# Designing a nanobody against Psychrobacter ComEA

The target is the competence protein ComEA from Psychrobacter, possibly just one domain of it.

Target sequence: MLSHPVLAAPCFDNAQSAYNYLLTQEAAQSQVRTQTSININRATEAQLVALDGVGSSKAQAIILYREMFGGFKSVDELTKVKGIGAKTVEKNRRRLSVQD

Starting nanobody: QVQLQESGGGLVQAGGSLRLSCAASGRYFHLFDLGWYRQAPGKEREFVATISDDGSTYYADSVKGRFTISRDNAKNTVYLQMNSLKPEDTAVYYCAAQLRPEGSGPLTNPSDADYWGQGTQVTVSS

Predicted complex (target, then binder):
Amino acid sequence: MLSHPVLAAPCFDNAQSAYNYLLTQEAAQSQVRTQTSININRATEAQLVALDGVGSSKAQAIILYREMFGGFKSVDELTKVKGIGAKTVEKNRRRLSVQD
Amino acid sequence: QVQLQESGGGLVQAGGSLRLSCAASGRYFHLFDLGWYRQAPGKEREFVATISDDGSTYYADSVKGRFTISRDNAKNTVYLQMNSLKPEDTAVYYCAAQLRPEGSGPLTNPSDADYWGQGTQVTVSS
């Protein structure tokens, strides 16, 4: 009952093959992260609390900020929200967007 | 989206007391810094007292020890208890609210306020 190929980690005969494999894996991971991104201009409080270091109070502050100031023009503008510093933005950057 | 409504002003004798209230509409009241400012005839609007979202309070030197700011987040209301009133306290008193940006200080500069009430007159007679 062995009908599927062996998909163990590939063995590489040289550094270039290993490098190309890693580039392919990084591209695939980037696509998955992009597909699951959270748009901070449209996200609900429930979606925002899924971010690392963002609880209910910070999620409410994000929503209030975007309502008062016409939304975020970039992911980096999250740092204007009280309690959200550069470390919090960097921890979540690959999951954040300002457009769908 | 936030509307502020002051009440409690009026005429009082020097040495007397008044309590001002400011009711806020809108959501997330607990996230705002709230403050009281005043403007006497012919003068610029000046800082009186502010209370941060964490409950920290700050006062102008001219009112320290006589005025107390407080907030009730359940009632969406900020208060100013004014004791030992003097004729120089005569002014229109304004409520203000700010969603404080990261890294900024307390709401002591009127240009930093995001919302203002319409004001309530306090007149202290000698």
């Amino acid at each position: 009952m062995l009908s599927h190929p062996v998909l163990a980690a590939p063995c590489f005969d040289n550094a270039q093959s290993a490098y190309n494999y890693l580039l392919t894996q990084e591209a695939a991971q980037s696509q998955v992260r992009t597909q699951t991104s959270i748009n901070i201009n449209r996200a609900t409080e429930a979606q925002l609390v899924a971010l690392d270091g963002v609880g209910s109070s910070k999620a409410q502050a994000i929503i209030l900020y975007r309502e008062m100031f016409g939304g975020f023009k970039s992911v980096d503008e999250l740092t204007k929200v009280k309690g959200i510093g550069a470390k919090t933005v960097e921890k979540n950057r690959r999951r954040l967007s300002v457009q769908d | 989206q936030v509307q502020l409504q002051e009440s409690g002003g009026g005429l009082v004798q020097a040495g007397g007391s008044l309590r001002l209230s400011c009711a806020a509409s809108g959501r997330y009241f607990h996230l705002f810094d709230l403050g009281w400012y005043r403007q006497a005839p012919g003068k610029e609007r000046e800082f009186v007292a502010t209370i941060s979202d964490d409950g920290s309070t700050y006062y102008a030197d001219s009112v320290k020890g006589r005025f107390t700011i407080s907030r009730d987040n359940a009632k969406n209301t900020v208060y100013l208890q004014m004791n030992s009133l003097k004729p120089e306290d005569t002014a229109v008193y304004y409520c203000a609210a700010q969603l404080r940006p990261e890294g900024s200080g307390p709401l002591t500069n009127p240009s930093d306020a995001d919302y203002w009430g319409q004001g309530t007159q306090v007149t202290v007679s000698s």

The site on ComEA covers a helical stretch from S57 to F69 and a second segment, T79 to I84, that runs from a helix into a loop. Numbering is sequential along each chain, with no antibody scheme. All structures and outcomes here come from computation, not from binding measurements. Each round changes the template, meaning the best design so far.

## Round 1: L99P and R100E

With L99P and R100E in CDR3, predicted affinity is far lower. In the template, L99 rests against target L64, Y65 and M68, while R100 sits near the like charge of target K82. Glutamate could relieve that repulsion, but proline shortens a hydrophobic side chain and constrains the backbone. The variant cannot be placed reliably, so the cause stays open.

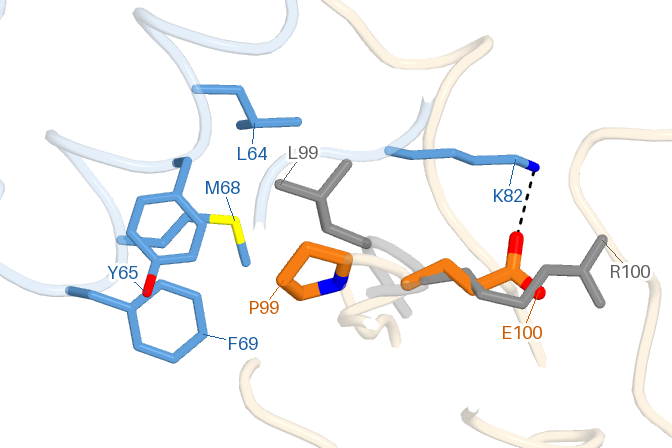
L99P and R100E beside target L64, Y65, M68 and K82, with old side chains gray, new ones orange and target residues blue. The close-ups each come from a single predicted structure, whose polar contacts are dashed; the description keeps to bonds found in a majority of the models.

## Round 2: R27W and E102D

Pairing R27W with E102D sends computed binding sharply down. The template's R27, in CDR1, forms a salt bridge with target E67, and its E102 hydrogen-bonds to the target backbone at K80 and G83. Tryptophan has no charge and aspartate has less reach, so either could hurt, but there is no dependable model of the new complex.

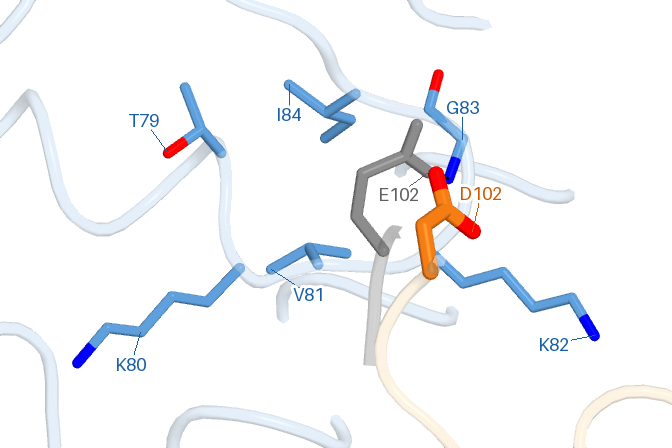
E102D beside target K80, K82 and G83.

## Round 3: L31D, P101E and Y115L

The combination of L31D, P101E and Y115L is predicted to bind far worse. Beforehand, binder L31 lies against target Q60, A61 and L64, binder P101 grazes target K80, and binder Y115 meets target M68. The new contacts are uncertain, though putting a carboxylate against a largely nonpolar patch is a plausible cost.

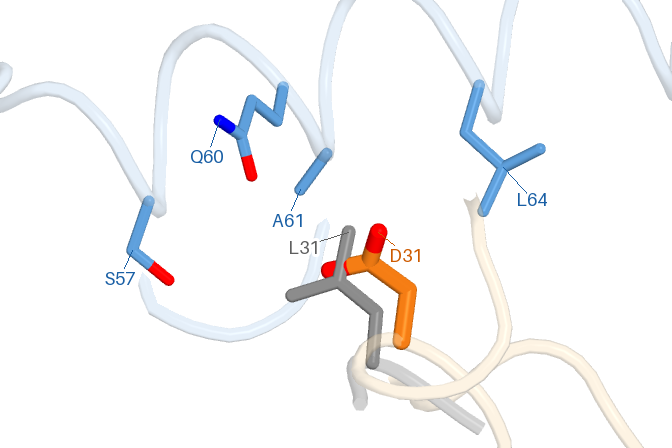
L31D, overlaid on the template's pose, near target Q60, A61 and L64.

## Round 4: L31V, L99S and E102D

Together, L31V, L99S and E102D are expected to reduce affinity greatly. All three shorten binder side chains that touch ComEA, the leucines around target L64 and the glutamate around target K82. Lost reach is a reasonable guess, but no clear binding arrangement emerges to check it against.

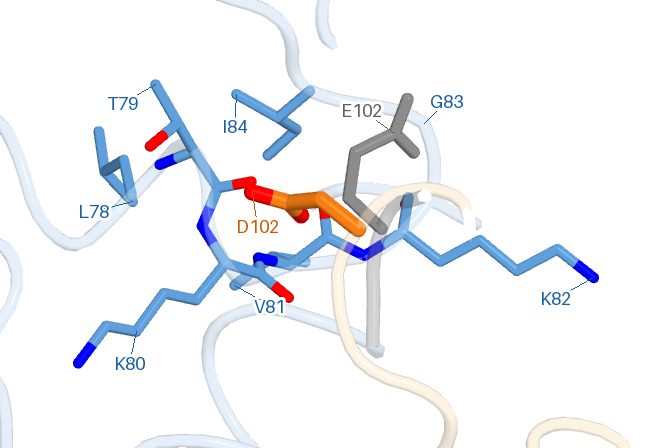
E102D, overlaid on the template's pose, along target L78 to I84.

## Round 5: L31F and D53E

Computed binding drops steeply with L31F and D53E. Binder F31 meets the same residues as the leucine, while E53 in CDR2 still touches target K82 but loses the aspartate's salt bridge. Binder D33 takes over that pairing, and CDR1 loses its polar links to target E67 and Q60. The extra bulk may be shifting the whole fit.

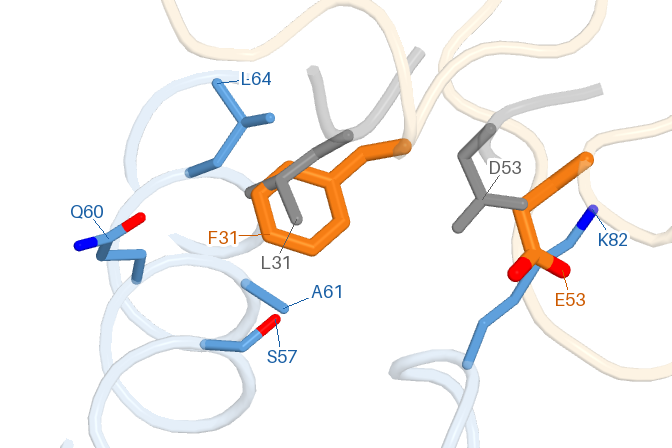
L31F and D53E with target Q60, A61, L64 and K82.

## Round 6: Y28F, F32I and D114E

Y28F, F32I and D114E leave predicted affinity much lower. In the template, Y28 covers target Q60 and L64, F32 covers target L64 and M68, and D114 touches target M68. Each change looks conservative, yet the set has no reliably modelled complex, and the blame cannot be divided.

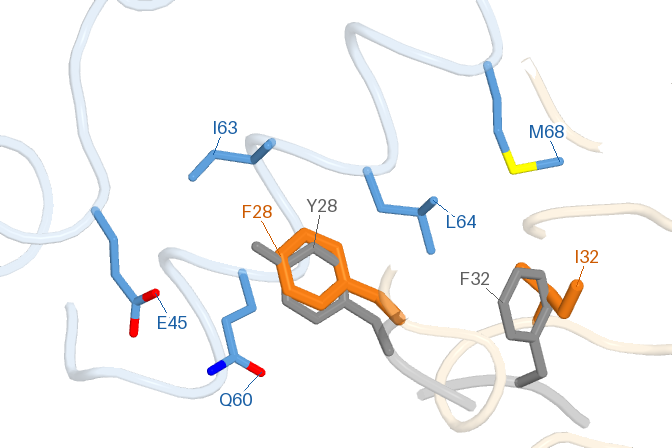
Y28F and F32I near target Q60, L64 and M68.

## Round 7: L99F

L99F is predicted to bind better and becomes the template. The phenylalanine keeps the contacts with target L64, Y65 and M68 and extends to F69, which binder P101 now also touches. A larger ring probably covers this hydrophobic helix face more fully. That seems to outweigh losing the contact of binder F32 with target M68 and the hydrogen bond from binder E102 to target G83.

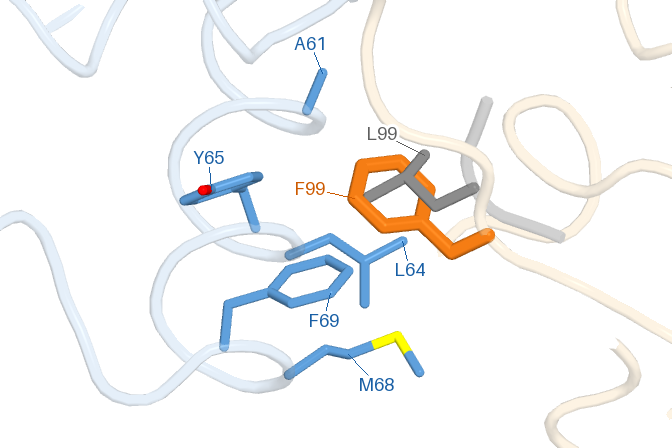
L99F among target L64, Y65, M68 and F69.

## Round 8: Y28N and D114L

Predicted affinity is far lower after Y28N and D114L. Asparagine removes the ring lying against target Q60 and L64, while leucine replaces an acid beside target M68. The missing ring is a likely suspect, but the variant's placement is too uncertain to confirm it.

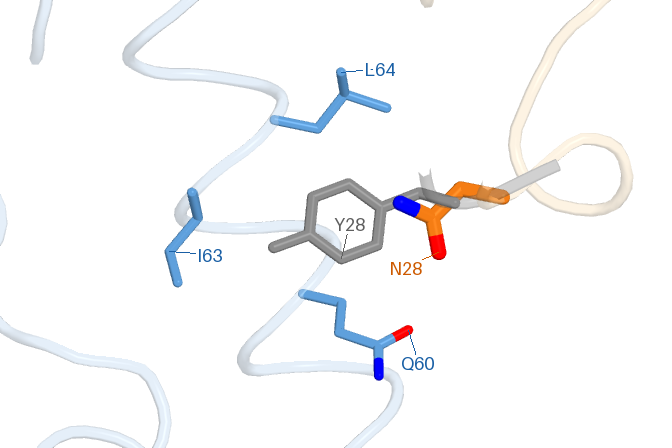
Y28N near target Q60, I63 and L64.

## Round 9: R100N and D114F

Computed binding goes down with R100N and D114F. Binder N100 removes the like charge near target K82 but makes no lasting contact, and binder F114 reaches target F69 as well as M68. Meanwhile, binder E102 loses its backbone hydrogen bond to target K80, and binder P101 forms one with target K82. This rearrangement of CDR3 may cost more than the local gains provide.

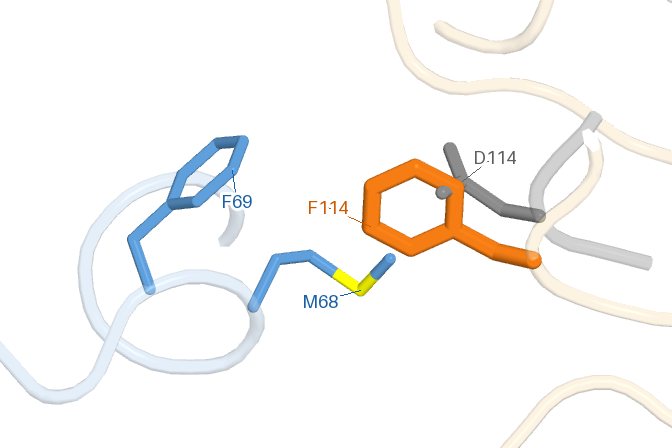
D114F beside target M68 and F69.

## Round 10: P101S

P101S is expected to reduce affinity. The proline sits against target F69, whereas serine only brushes target K80. The likely cost is lost nonpolar contact, perhaps with added loop flexibility.

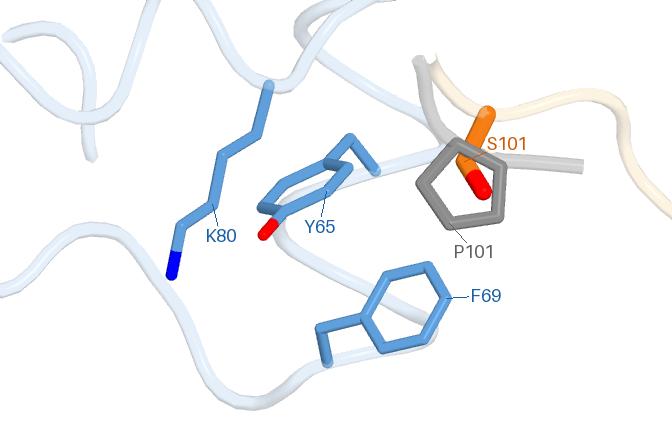
P101S with target Y65, F69 and K80.

## Round 11: F99L and D114N

The variant carrying F99L and D114N is predicted to bind worse. Binder N114 still touches target M68, but binder positions 99 and 101 both lose target F69. This undoes the contacts gained in round 7, which points toward F99L without clearing D114N.

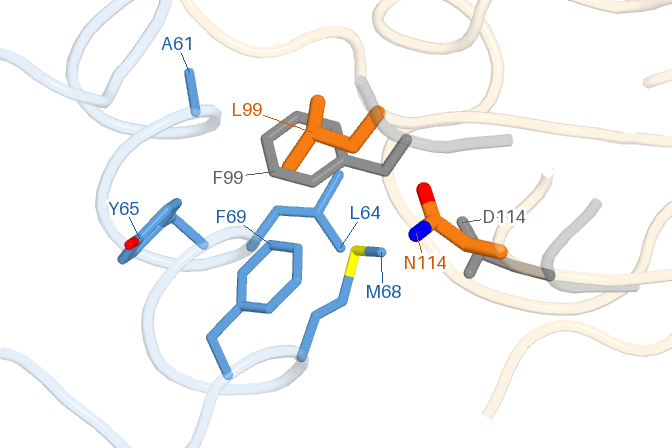
F99L and D114N near target L64, Y65, M68 and F69.

## Round 12: P101L and D114H

With P101L and D114H, predicted affinity is higher, and both enter the template. Binder L101 adds target Y65 to the proline's contact with F69, while binder H114 stays on target M68. Binder F99 also reaches target A61, and binder E102 regains its hydrogen bond to target G83. Fuller coverage of the aromatic pair is a plausible reason, though neither change is tested alone.

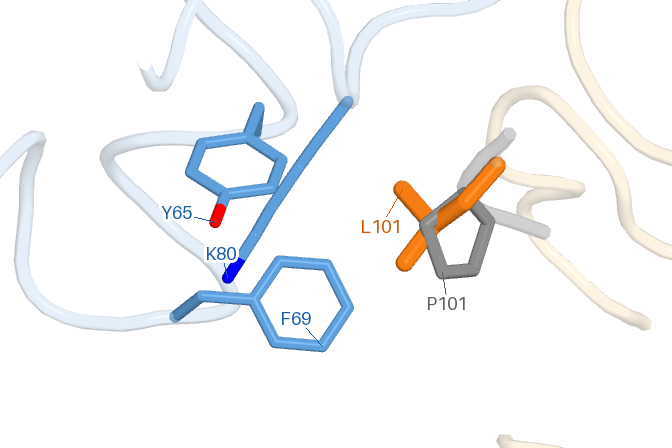
P101L with target Y65, F69 and K80.

## Round 13: E102Q

E102Q leaves computed binding about level, so the template stands. Glutamine keeps the backbone hydrogen bond with target K80 and still lies against K80 and K82, though the bond to G83 is lost. Despite those two lysines, a negative charge appears unnecessary here.

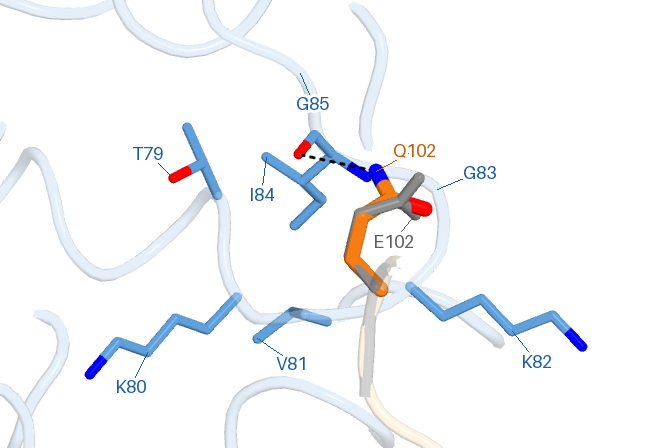
E102Q along target T79 to G85.

## Round 14: E102Q, S104E and T108I

Combining E102Q, S104E and T108I is expected to enhance affinity, and all three are carried forward. Binder Q102 makes the same contacts as the glutamate, including the bond to target G83. Binder positions 104 and 108 have no persistent contact with ComEA before or after. Since E102Q alone is neutral, the other changes probably contribute, but the contacts do not explain how.

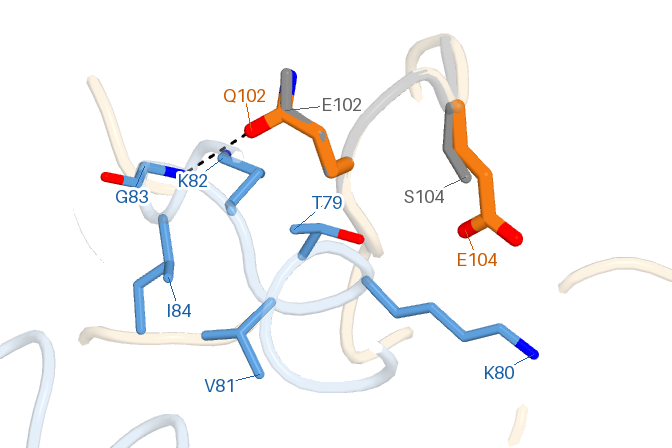
E102Q and S104E with target K80, K82 and G83.

## Round 15: L101K

Predicted affinity is essentially unchanged by L101K, and the template keeps leucine. Lysine lies against the same target rings, Y65 and F69, presumably using the hydrocarbon part of its side chain much as leucine does.

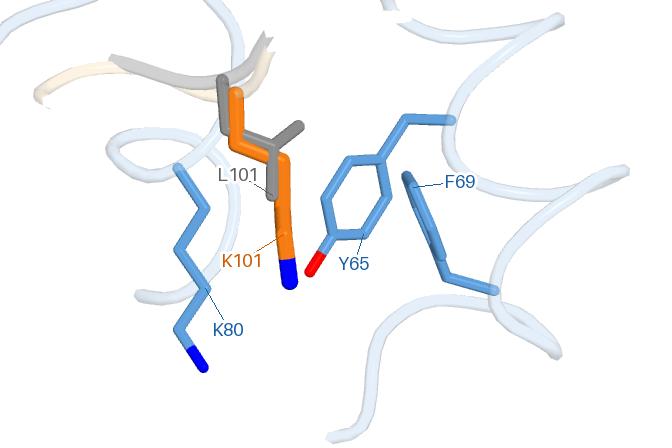
L101K with target Y65, F69 and K80.

## Round 16: F99Y

F99Y is predicted to bind about equally well and is not kept. The ring still covers target L64, Y65, M68 and F69, and a hydrogen bond to the backbone of target A61 replaces simple packing there. Binder Q102 also gains a bond to the backbone of target I84. The new bonds may only repay the cost of taking polar groups out of water.

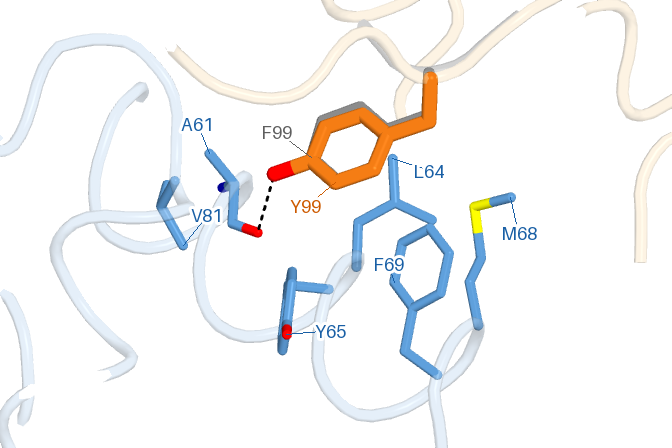
F99Y among target A61, L64, Y65, M68 and F69.

## Round 17: Y28Q and F99Y

Computed binding falls when Y28Q accompanies F99Y. Binder Y99 behaves as before, but binder Q28 retains only target Q60 and loses L64. Because F99Y alone is neutral, the missing ring at position 28 is the likely cause. Extra hydrogen bonds from binder Q102 to the target backbone at T79, V81 and I84 do not compensate.

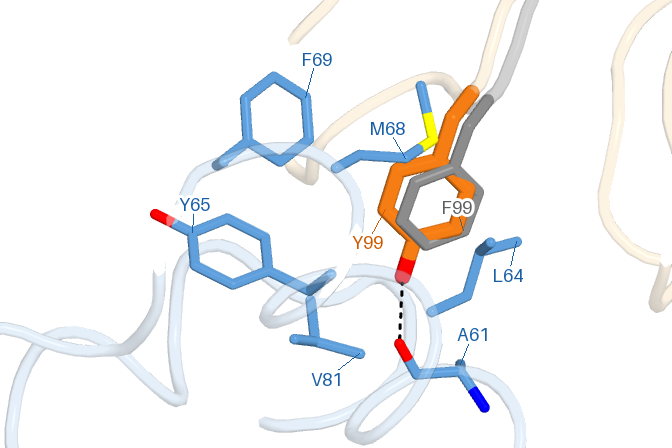
F99Y with target A61, Y65, F69 and V81.

## The final design and what ComEA wants

The best design is the round 14 template, carrying L99F, P101L, E102Q, S104E, T108I and D114H, all in CDR3. Its predicted affinity is far higher than the starting nanobody's, and its interface is modelled with confidence.

Final sequence: QVQLQESGGGLVQAGGSLRLSCAASGRYFHLFDLGWYRQAPGKEREFVATISDDGSTYYADSVKGRFTISRDNAKNTVYLQMNSLKPEDTAVYYCAAQFRLQGEGPLINPSDAHYWGQGTQVTVSS

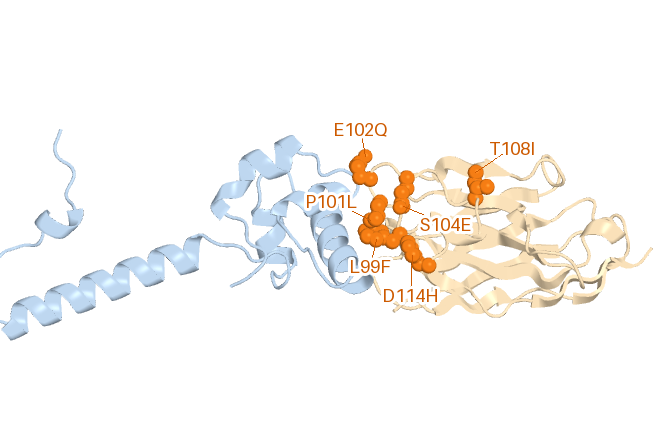
The final complex, with ComEA pale blue, the nanobody pale orange and side chains that differ from the start as orange spheres.

The predictions favor broad nonpolar coverage of target L64, Y65, M68 and F69. On the binder, that means an aromatic ring at 99, either phenylalanine or tyrosine, and enough hydrocarbon at 101 to span both target rings, as leucine or lysine provides. Binder Y28, L31 and F32 surround target L64, while binder H114 and Y115 meet target M68.

Around that patch, the favored designs keep polar links from binder R27 to target E67, binder H30 to target Q60 and binder D53 to target K82. Either glutamate or glutamine at binder position 102 holds the target segment from K80 to G83.

The predictions argue against serine at binder position 101 and against giving up the rings at 28 or 99. Replacing binder L31 or shortening 102 to aspartate also looks risky, although those changes appear only in combinations. Added hydrogen bonds do not by themselves guarantee higher predicted affinity.